Antibody variants against an archaeal Toprim domain-containing protein

The target is a Toprim domain-containing protein from Archaea, possibly a single domain of it, with this sequence: MNDEKFLSLLDSLIEINENTPVIVEGIRDEKALRKIGLKGKIIIFNRGKSLYDFSEIISNLYNEVIILFDNDRRGRYLTRYVSRILESKGVRVNLEYRDFIFSMLEMKGIEEISTFYEESIERRINGKRRRMQ

The starting antibody Fv, numbered sequentially along its heavy (H:) and light (L:) chains, with target residues left unprefixed, is: VH: EVQLVESGGGLVQPGGSLRLSCAASGFTIRGYWIHWVRQAPGKGLEWVAYISLSVRLKSYADSVKGRFTISADTSKNTAYLQMNSLRAEDTAVYYCARNLSSKVLALAYWGQGTLVTVSS VL: DIQMTQSPSSLSASVGDRVTITCRASQSVRSHLAWYQQKPGKAPKLLIYSASSLQSGVPSRFSGSRSGTDFTLTISSLQPEDFATYYCQQSWSSSYTFGQGTKVEIK

Predicted structure:
Amino acid sequence: MNDEKFLSLLDSLIEINENTPVIVEGIRDEKALRKIGLKGKIIIFNRGKSLYDFSEIISNLYNEVIILFDNDRRGRYLTRYVSRILESKGVRVNLEYRDFIFSMLEMKGIEEISTFYEESIERRINGKRRRMQ
Amino acid sequence: EVQLVESGGGLVQPGGSLRLSCAASGFTIRGYWIHWVRQAPGKGLEWVAYISLSVRLKSYADSVKGRFTISADTSKNTAYLQMNSLRAEDTAVYYCARNLSSKVLALAYWGQGTLVTVSS
Amino acid sequence: DIQMTQSPSSLSASVGDRVTITCRASQSVRSHLAWYQQKPGKAPKLLIYSASSLQSGVPSRFSGSRSGTDFTLTISSLQPEDFATYYCQQSWSSSYTFGQGTKVEIK
Repeated sequence: MNDEKFLSLLDSLIEINENTPVIVEGIRDEKALRKIGLKGKIIIFNRGKSLYDFSEIISNLYNEVIILFDNDRRGRYLTRYVSRILESKGVRVNLEYRDFIFSMLEMKGIEEISTFYEESIERRINGKRRRMQ
Repeated sequence: EVQLVESGGGLVQPGGSLRLSCAASGFTIRGYWIHWVRQAPGKGLEWVAYISLSVRLKSYADSVKGRFTISADTSKNTAYLQMNSLRAEDTAVYYCARNLSSKVLALAYWGQGTLVTVSS
Repeated sequence: DIQMTQSPSSLSASVGDRVTITCRASQSVRSHLAWYQQKPGKAPKLLIYSASSLQSGVPSRFSGSRSGTDFTLTISSLQPEDFATYYCQQSWSSSYTFGQGTKVEIK
């Protein structure tokens, strides 16, 4: 895995989240994102609303969102459906963090992201010590 | 129709500066990755830099780090390459290029190139 | 940086020949590998992306394959218009390095 590219992407995600909400499937995903340093708005889909009602509420509050649903059948379905509704209501939907993360990692769900982050940080620290020697 | 048009090339002395522009049409640069790739006369392709506005990333080849800066202006749908402390080995045709899609980063669309000559 | 080593540096072949060009990555790039064709005085043209996927509008005589860190571009029946220089490029790391190129000459 390319740790420099991954860590840079996560730093970018942390920064953009200060002003842009990130939408996830569940509380475990939110916890993992908080663990890596996201401090902005994280919206959990799984709140007992229909996809349309959920998306309409989001469209009334935000002009841009980042979608981070899992890379399984349900997550891809949710991504497609929620994106279509939000875009139809004029919301800019950013899927590139999701696409880039899942292209770089053998990760099944967003909740695993903190583990991958910690491993990448450890490898970077070890690499710096070796170069200094 | 996707189109990229480079401009700003020319003759410059070593140590000088130039700013290249990559004007995009047929798509919005915010949703894509814009690269600069150069080719010295008679030589192969050398990747120089990219910018992604959607994920707010920049990256540079080691040969240009600290001297070149990539940027973009979404209101003008244009990417830029600011080249400082130019050297003779920076002489090349500079292409801008765009990735195929958000899932595929291969360079599907290319401009015509603009020539930069660094000569004393 | 991930280094991409192409071989051969040049080759000559006849129309109708099967031509194979290889590219070796210094470390894994998974399938994040593209092939480009460049003719003199022109910008490069994307042929293959994701190691083996054929770009729209590219003739089916072009194909790509991967075995670990070794990648192959194959032209199944060389045509006169295939005279060009071919480059591989990885897009896995933050440095999008190209191979040094392979010049194909038709005799």

All structures and effects here come from a prediction model, not from measurement, and real binding may differ.

The first variant swaps V to Y at position H:55 and S to Q at position L:91. H:V55, in CDR-H2, nestles against L9, E96 and Y97 and makes a backbone hydrogen bond to S12, while the backbone of L:S91, in CDR-L3, bonds to K5. The predicted effect is strongly negative, and the model cannot place the antibody with confidence. Tyrosine may be too large for the space valine fills, though either swap could be responsible.

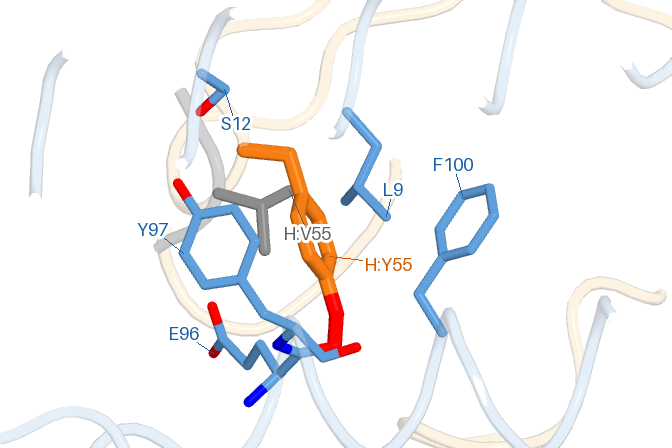
V to Y at position H:55 near target L9, S12, E96, Y97 and F100, with the old side chain gray, the new one orange and the target blue. Only one of the repeated predictions is pictured each time, with dashes for its possible hydrogen bonds; the text goes by what most predictions agree on, which may be fewer bonds.

Next is S to L at position H:54. The serine lies against E96, hydrogen-bonds to it, and reaches N94 through its backbone. This variant comes out behind in the prediction, with no reliable pose. A branched, greasy side chain probably fits poorly so close to these polar residues.

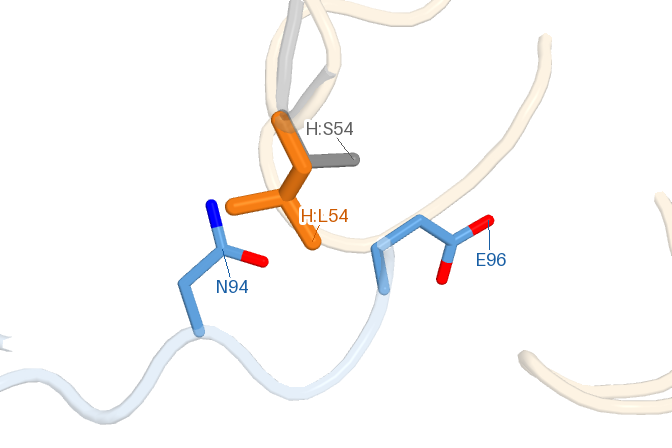
S to L at position H:54, with target N94 and E96.

S to P at position H:102 is paired with S to W at position L:94. The first serine, in CDR-H3, touches E96 and hydrogen-bonds to D99; the second, in CDR-L3, bonds to E4. Together they have a negative predicted effect. The pose is uncertain, so the cause is too, but both swaps remove a hydroxyl that served an acidic partner.

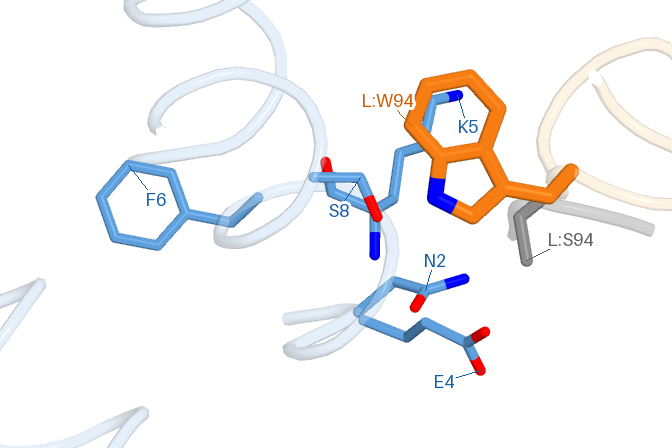
S to W at position L:94, with target N2, E4, K5, F6 and S8.

Y to F at position L:96 removes the hydroxyl from a CDR-L3 tyrosine that hydrogen-bonds to K5. The prediction is about level, and the starting design remains the running best. Phenylalanine only grazes K5, and H:S102 stops resting on E96. The tyrosine's bond appears to contribute little.

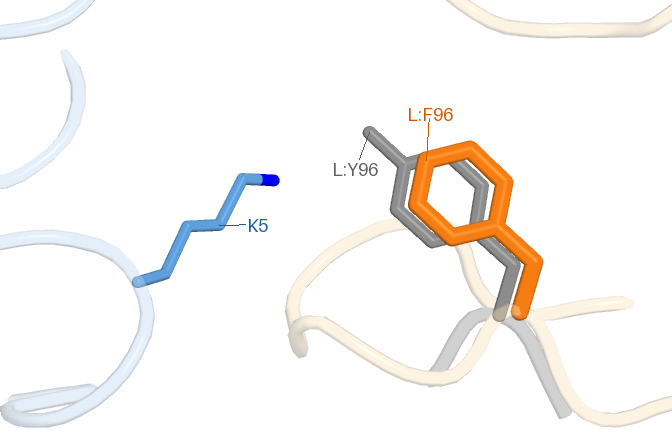
Y to F at position L:96, with target K5.

In the same loop comes W to Y at position L:92, where tryptophan leans on N2 and M104. The predicted effect is neutral, and the swap is not kept. Tyrosine lies against M1 instead and bonds to its backbone, while H:S102 again leaves E96. Either aromatic ring seems able to find a partner near the target's N-terminus.

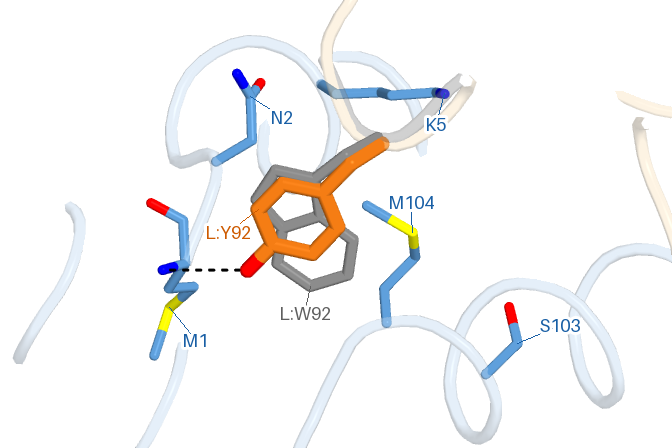
W to Y at position L:92, with target M1, N2, K5, S103 and M104.

Another variant combines S to G at position H:54 with S to W at position L:91. The heavy-chain serine contacts N94 and E96, and the light-chain serine holds K5 by its backbone. The pair comes out ahead in the prediction and becomes the running best. Both new residues keep their backbone bonds, glycine gives up E96, and H:S102 now rests on D99 instead of E96. Glycine may let CDR-H2 settle more comfortably, but this variant cannot separate the two swaps.

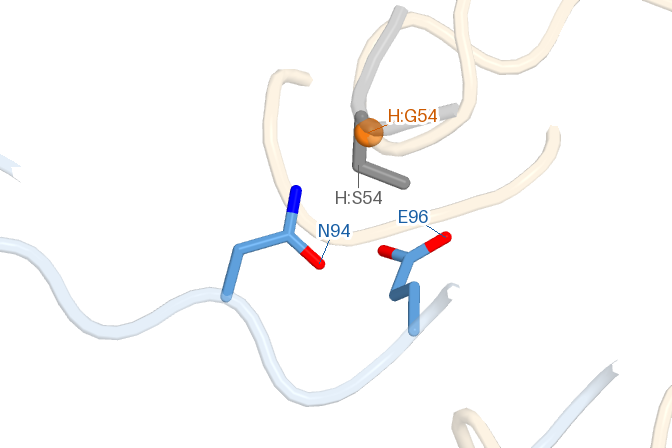
S to G at position H:54, with target N94 and E96.

On that background, V to W at position H:55 is tried alone. Valine still sits among L9, E96 and Y97, now with backbone bonds to both S12 and Y97. The variant falls far behind in the prediction, and no dependable pose emerges. The likely reason is crowding: a recess between helices that suits valine has little room for an indole ring.

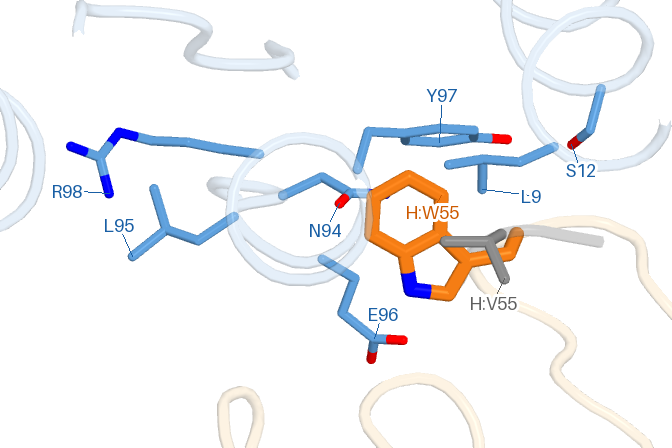
V to W at position H:55, laid onto the earlier design's pose, with target L9, S12, E96 and Y97 among the residues drawn.

R to K at position H:30 comes with G to P at position H:54. The CDR-H1 arginine lies against R92 despite their shared charge, and the glycine's backbone bonds to N94. The predicted effect is large and negative. Lysine meets R92 just as arginine does, proline keeps the N94 bond and touches E96, and H:S102 shifts its packing from D99 back to E96. These contacts hardly explain the drop; proline's rigid ring may strain the loop, but it is not tested alone.

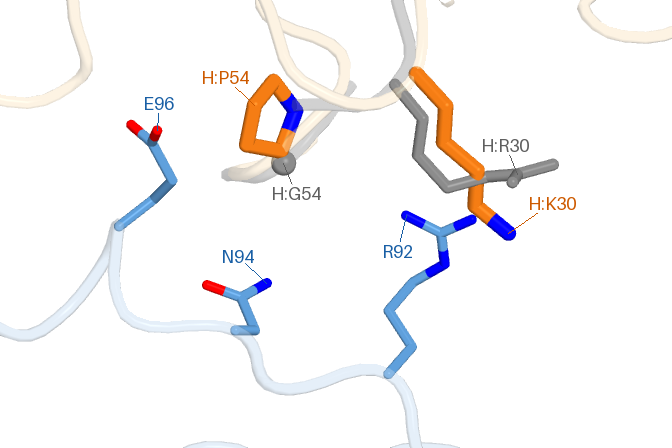
G to P at position H:54 and R to K at position H:30, with target R92, N94 and E96.

V to Y at position H:55 returns, this time with R to V at position L:30. The valine occupies its recess by L9, E96 and Y97, whereas the CDR-L1 arginine only brushes M104 and E106. In the prediction this pair ends up far behind, without a trustworthy pose. The swaps are confounded, yet every variant with an aromatic ring at H:55 has fared this way, which points to size.

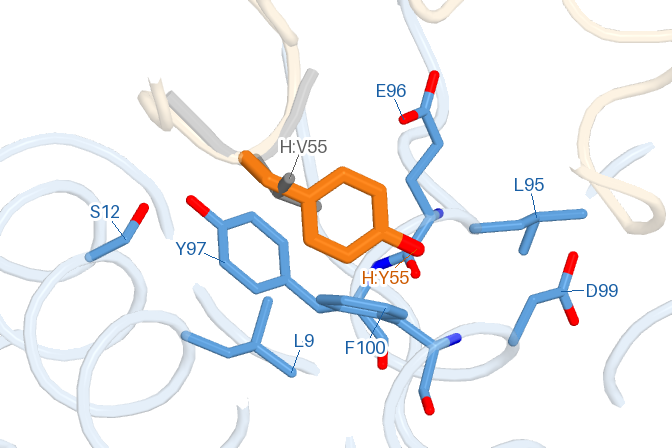
V to Y at position H:55, laid onto the earlier design's pose, with target L9, S12, E96, Y97 and F100 among the residues drawn.

The next swaps are R to S at position H:56 and S to Y at position L:93. The CDR-H2 arginine rests on I16, and the CDR-L3 serine makes a backbone bond to K5. Their predicted effect is sharply negative, and the model settles on no clear arrangement. Serine may be too short to cover I16, or tyrosine may crowd the loop near K5.

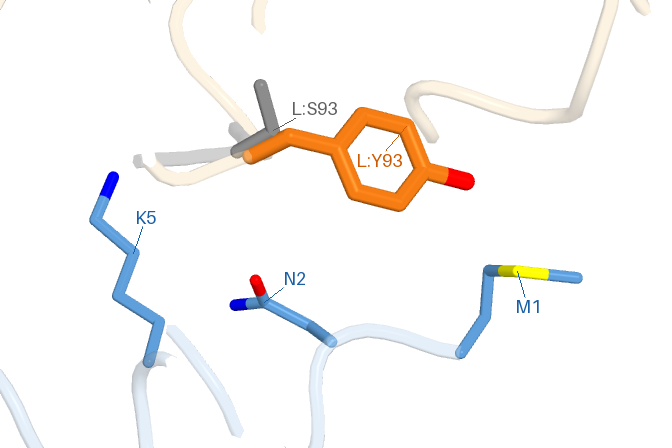
S to Y at position L:93, with target M1, N2 and K5.

G to K at position H:31 is combined with L to Q at position H:105. The glycine, in CDR-H1, is only just in reach of E96, and the leucine, in CDR-H3, lies on F100. The predicted effect is positive, and both swaps enter the running best. Lysine skims E87 and E96, glutamine has no lasting contact, and L:Y96 gains a hydrogen bond to K5. A positive charge near glutamates is a plausible benefit, although the contacts are faint and neither swap is isolated.

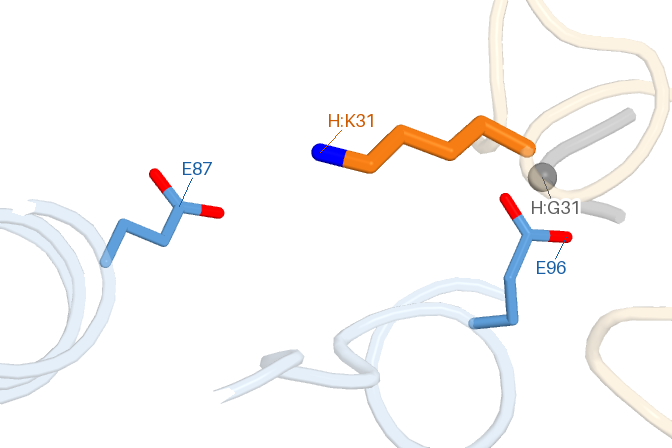
G to K at position H:31, with target E87 and E96.

G to N at position H:54 accompanies W to E at position L:92. Glycine bonds to N94; tryptophan now covers M1, N2 and M104, with backbone bonds to N2 and K5. This variant comes out behind in the prediction. Asparagine keeps N94 and adds a bond to E96, but glutamate scarcely reaches N2 and K5. Nearby, L:R30 touches M104 and replaces L:H32 in bonding to the S103 backbone. Losing the ring's broad surface may be the cost, or H:54 may simply prefer glycine.

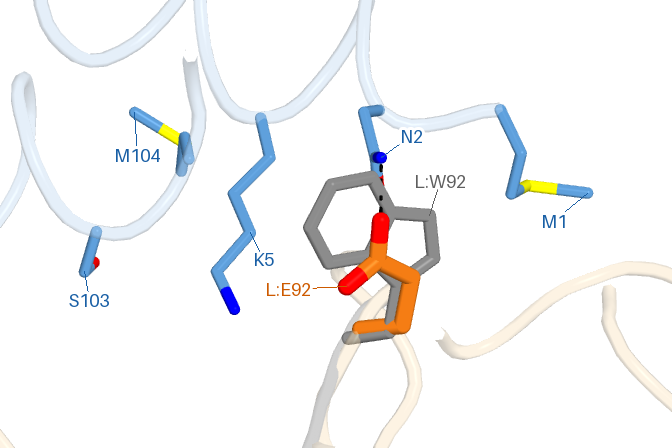
W to E at position L:92, with target M1, N2, K5, S103 and M104.

Two arginines change next: R to M at position H:56, which rests on I16, and R to V at position L:30, at the fringe of M104 and E106. The predicted effect is negative. Methionine spreads over S12, E15 and I16, while valine makes no consistent contact. The bond from H:W33 to E96 disappears, as does the backbone bond from H:V55 to Y97. The wider contact may pull CDR-H2 out of position, and both swaps also remove positive charge near glutamates.

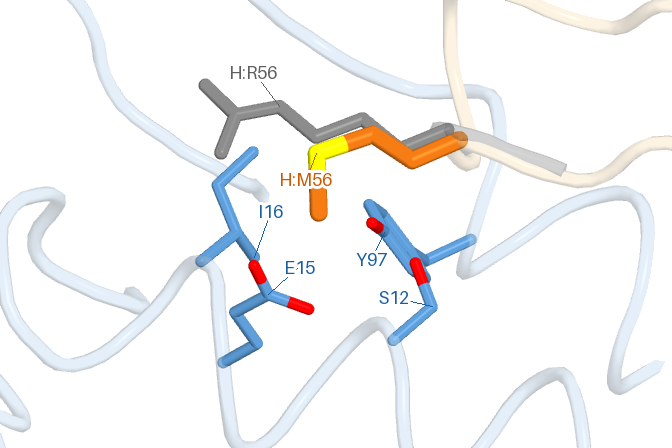
R to M at position H:56, with target S12, E15, I16 and Y97.

W to S at position L:91 restores the starting residue where tryptophan bonds to K5 through its backbone. The prediction hardly moves, so tryptophan stays in the running best. Serine makes the same bond, though H:W33 loses its bond to E96. The side chain seems to matter little here, which suggests that glycine at H:54 supplied the earlier paired gain.

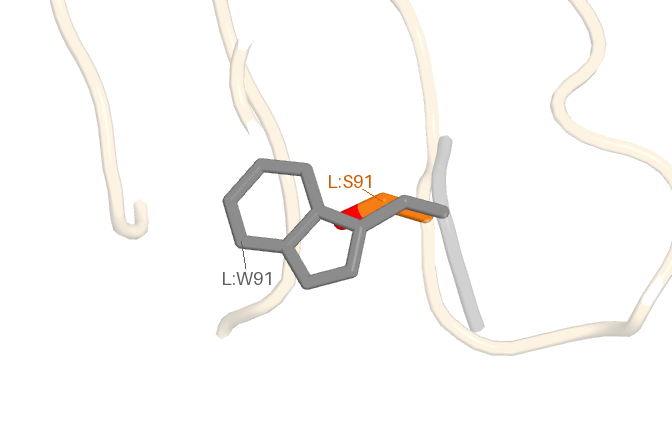
W to S at position L:91, with no target residue near enough to draw.

L to F at position H:57 enlarges a CDR-H2 residue that lies along S8 and L9. The prediction puts this variant behind. Phenylalanine keeps those partners and adds F100, so the contacts do not account for the result. The stiffer, bulkier side chain may fit less well against the helix.

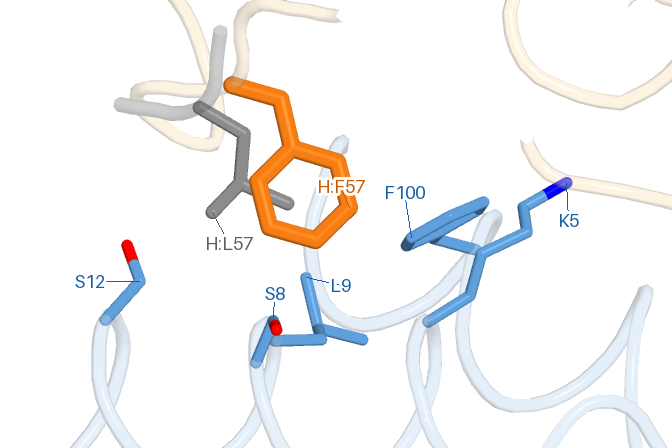
L to F at position H:57, with target K5, S8, L9, S12 and F100.

Y to D at position L:96 replaces a tyrosine that now both lies against K5 and hydrogen-bonds to it. The variant comes out ahead in the prediction and takes over as the running best. Aspartate has no stable target contact, but H:K31 gains a bond to the V93 backbone, and H:V55 and H:L57 reach F100. In exchange, H:L57 leaves L9, and the bonds from H:W33 to E96 and from L:H32 to S103 go. Since phenylalanine was neutral, removing the ring may let the antibody reseat, perhaps helped by distant attraction to K5.

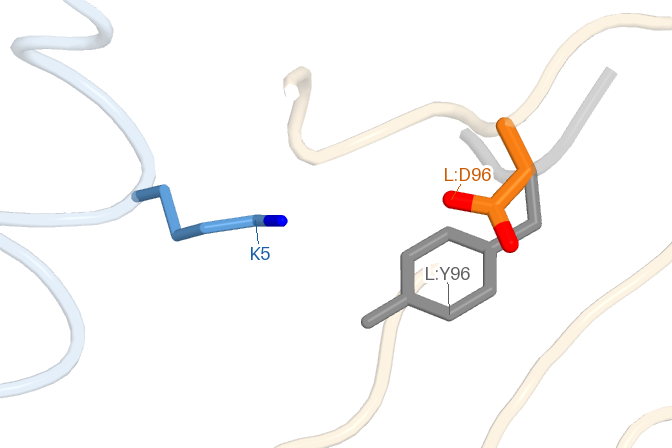
Y to D at position L:96, with target K5.

S to D at position L:94 alters a serine that now hydrogen-bonds to the K5 backbone. The predicted effect is heavily negative. Aspartate makes only glancing contact with N2, E4 and K5, and the recent gains at V93 and F100 vanish. H:Y50 meets K5, H:L57 returns to L9 and L:H32 regains S103, apparently without compensating. Aspartate cannot donate serine's hydrogen bond and may be repelled by E4.

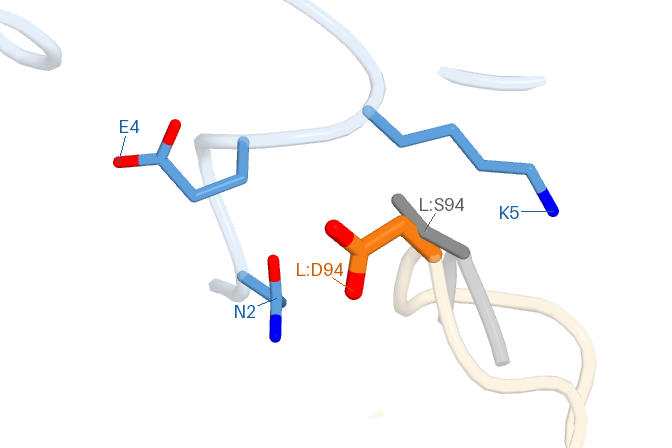
S to D at position L:94, with target N2, E4 and K5.

The overall best design carries H:K31, H:G54, H:Q105, L:W91 and L:D96. It comes out far ahead of the start in the prediction, with a confidently modelled interface. Its sequence is: VH: EVQLVESGGGLVQPGGSLRLSCAASGFTIRKYWIHWVRQAPGKGLEWVAYISLGVRLKSYADSVKGRFTISADTSKNTAYLQMNSLRAEDTAVYYCARNLSSKVQALAYWGQGTLVTVSS VL: DIQMTQSPSSLSASVGDRVTITCRASQSVRSHLAWYQQKPGKAPKLLIYSASSLQSGVPSRFSGSRSGTDFTLTISSLQPEDFATYYCQQWWSSSDTFGQGTKVEIK

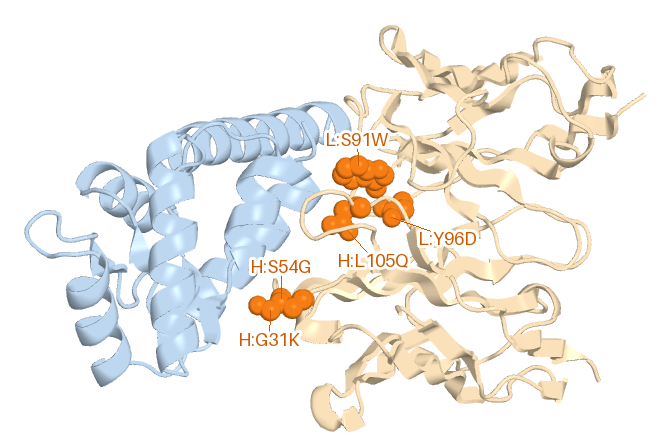
The whole final complex, with the target pale blue, the binder pale orange and side chains that differ from the start as orange spheres.

On this target, the predictions favor a compact CDR-H2 against the helices bearing L9 and F100. H:V55 fills the space among L9, E96, Y97 and F100, with backbone bonds to S12 and Y97. Glycine suits H:54 beside N94, leucine suits H:57 by S8 and F100, and the long arginine at H:56 covers I16. H:W33 also rests on F100, though it is never varied.

Around this core, the predictions favor polar partners for the target's acids. In the final model H:K31 forms a salt bridge with E96 and bonds to the V93 backbone, H:S102 and H:K103 meet D99, and L:R30 and L:H32 engage E106. The separate worth of these contacts is untested. In CDR-L3, the favored pattern is an aromatic ring at L:92 near M1 and N2, backbone bonds from L:91 through L:93 to K5, serine at L:94 and aspartate at L:96.

The predictions argue against aromatic rings at H:55 or H:57, leucine at H:54 and aspartate at L:94. Proline or asparagine at H:54, glutamate at L:92 and loss of the arginines at H:56 and L:30 also look unfavorable, but only on evidence from paired swaps. Extra contacts alone are a poor guide here, since the favored designs seem to be those that leave the loops room to settle.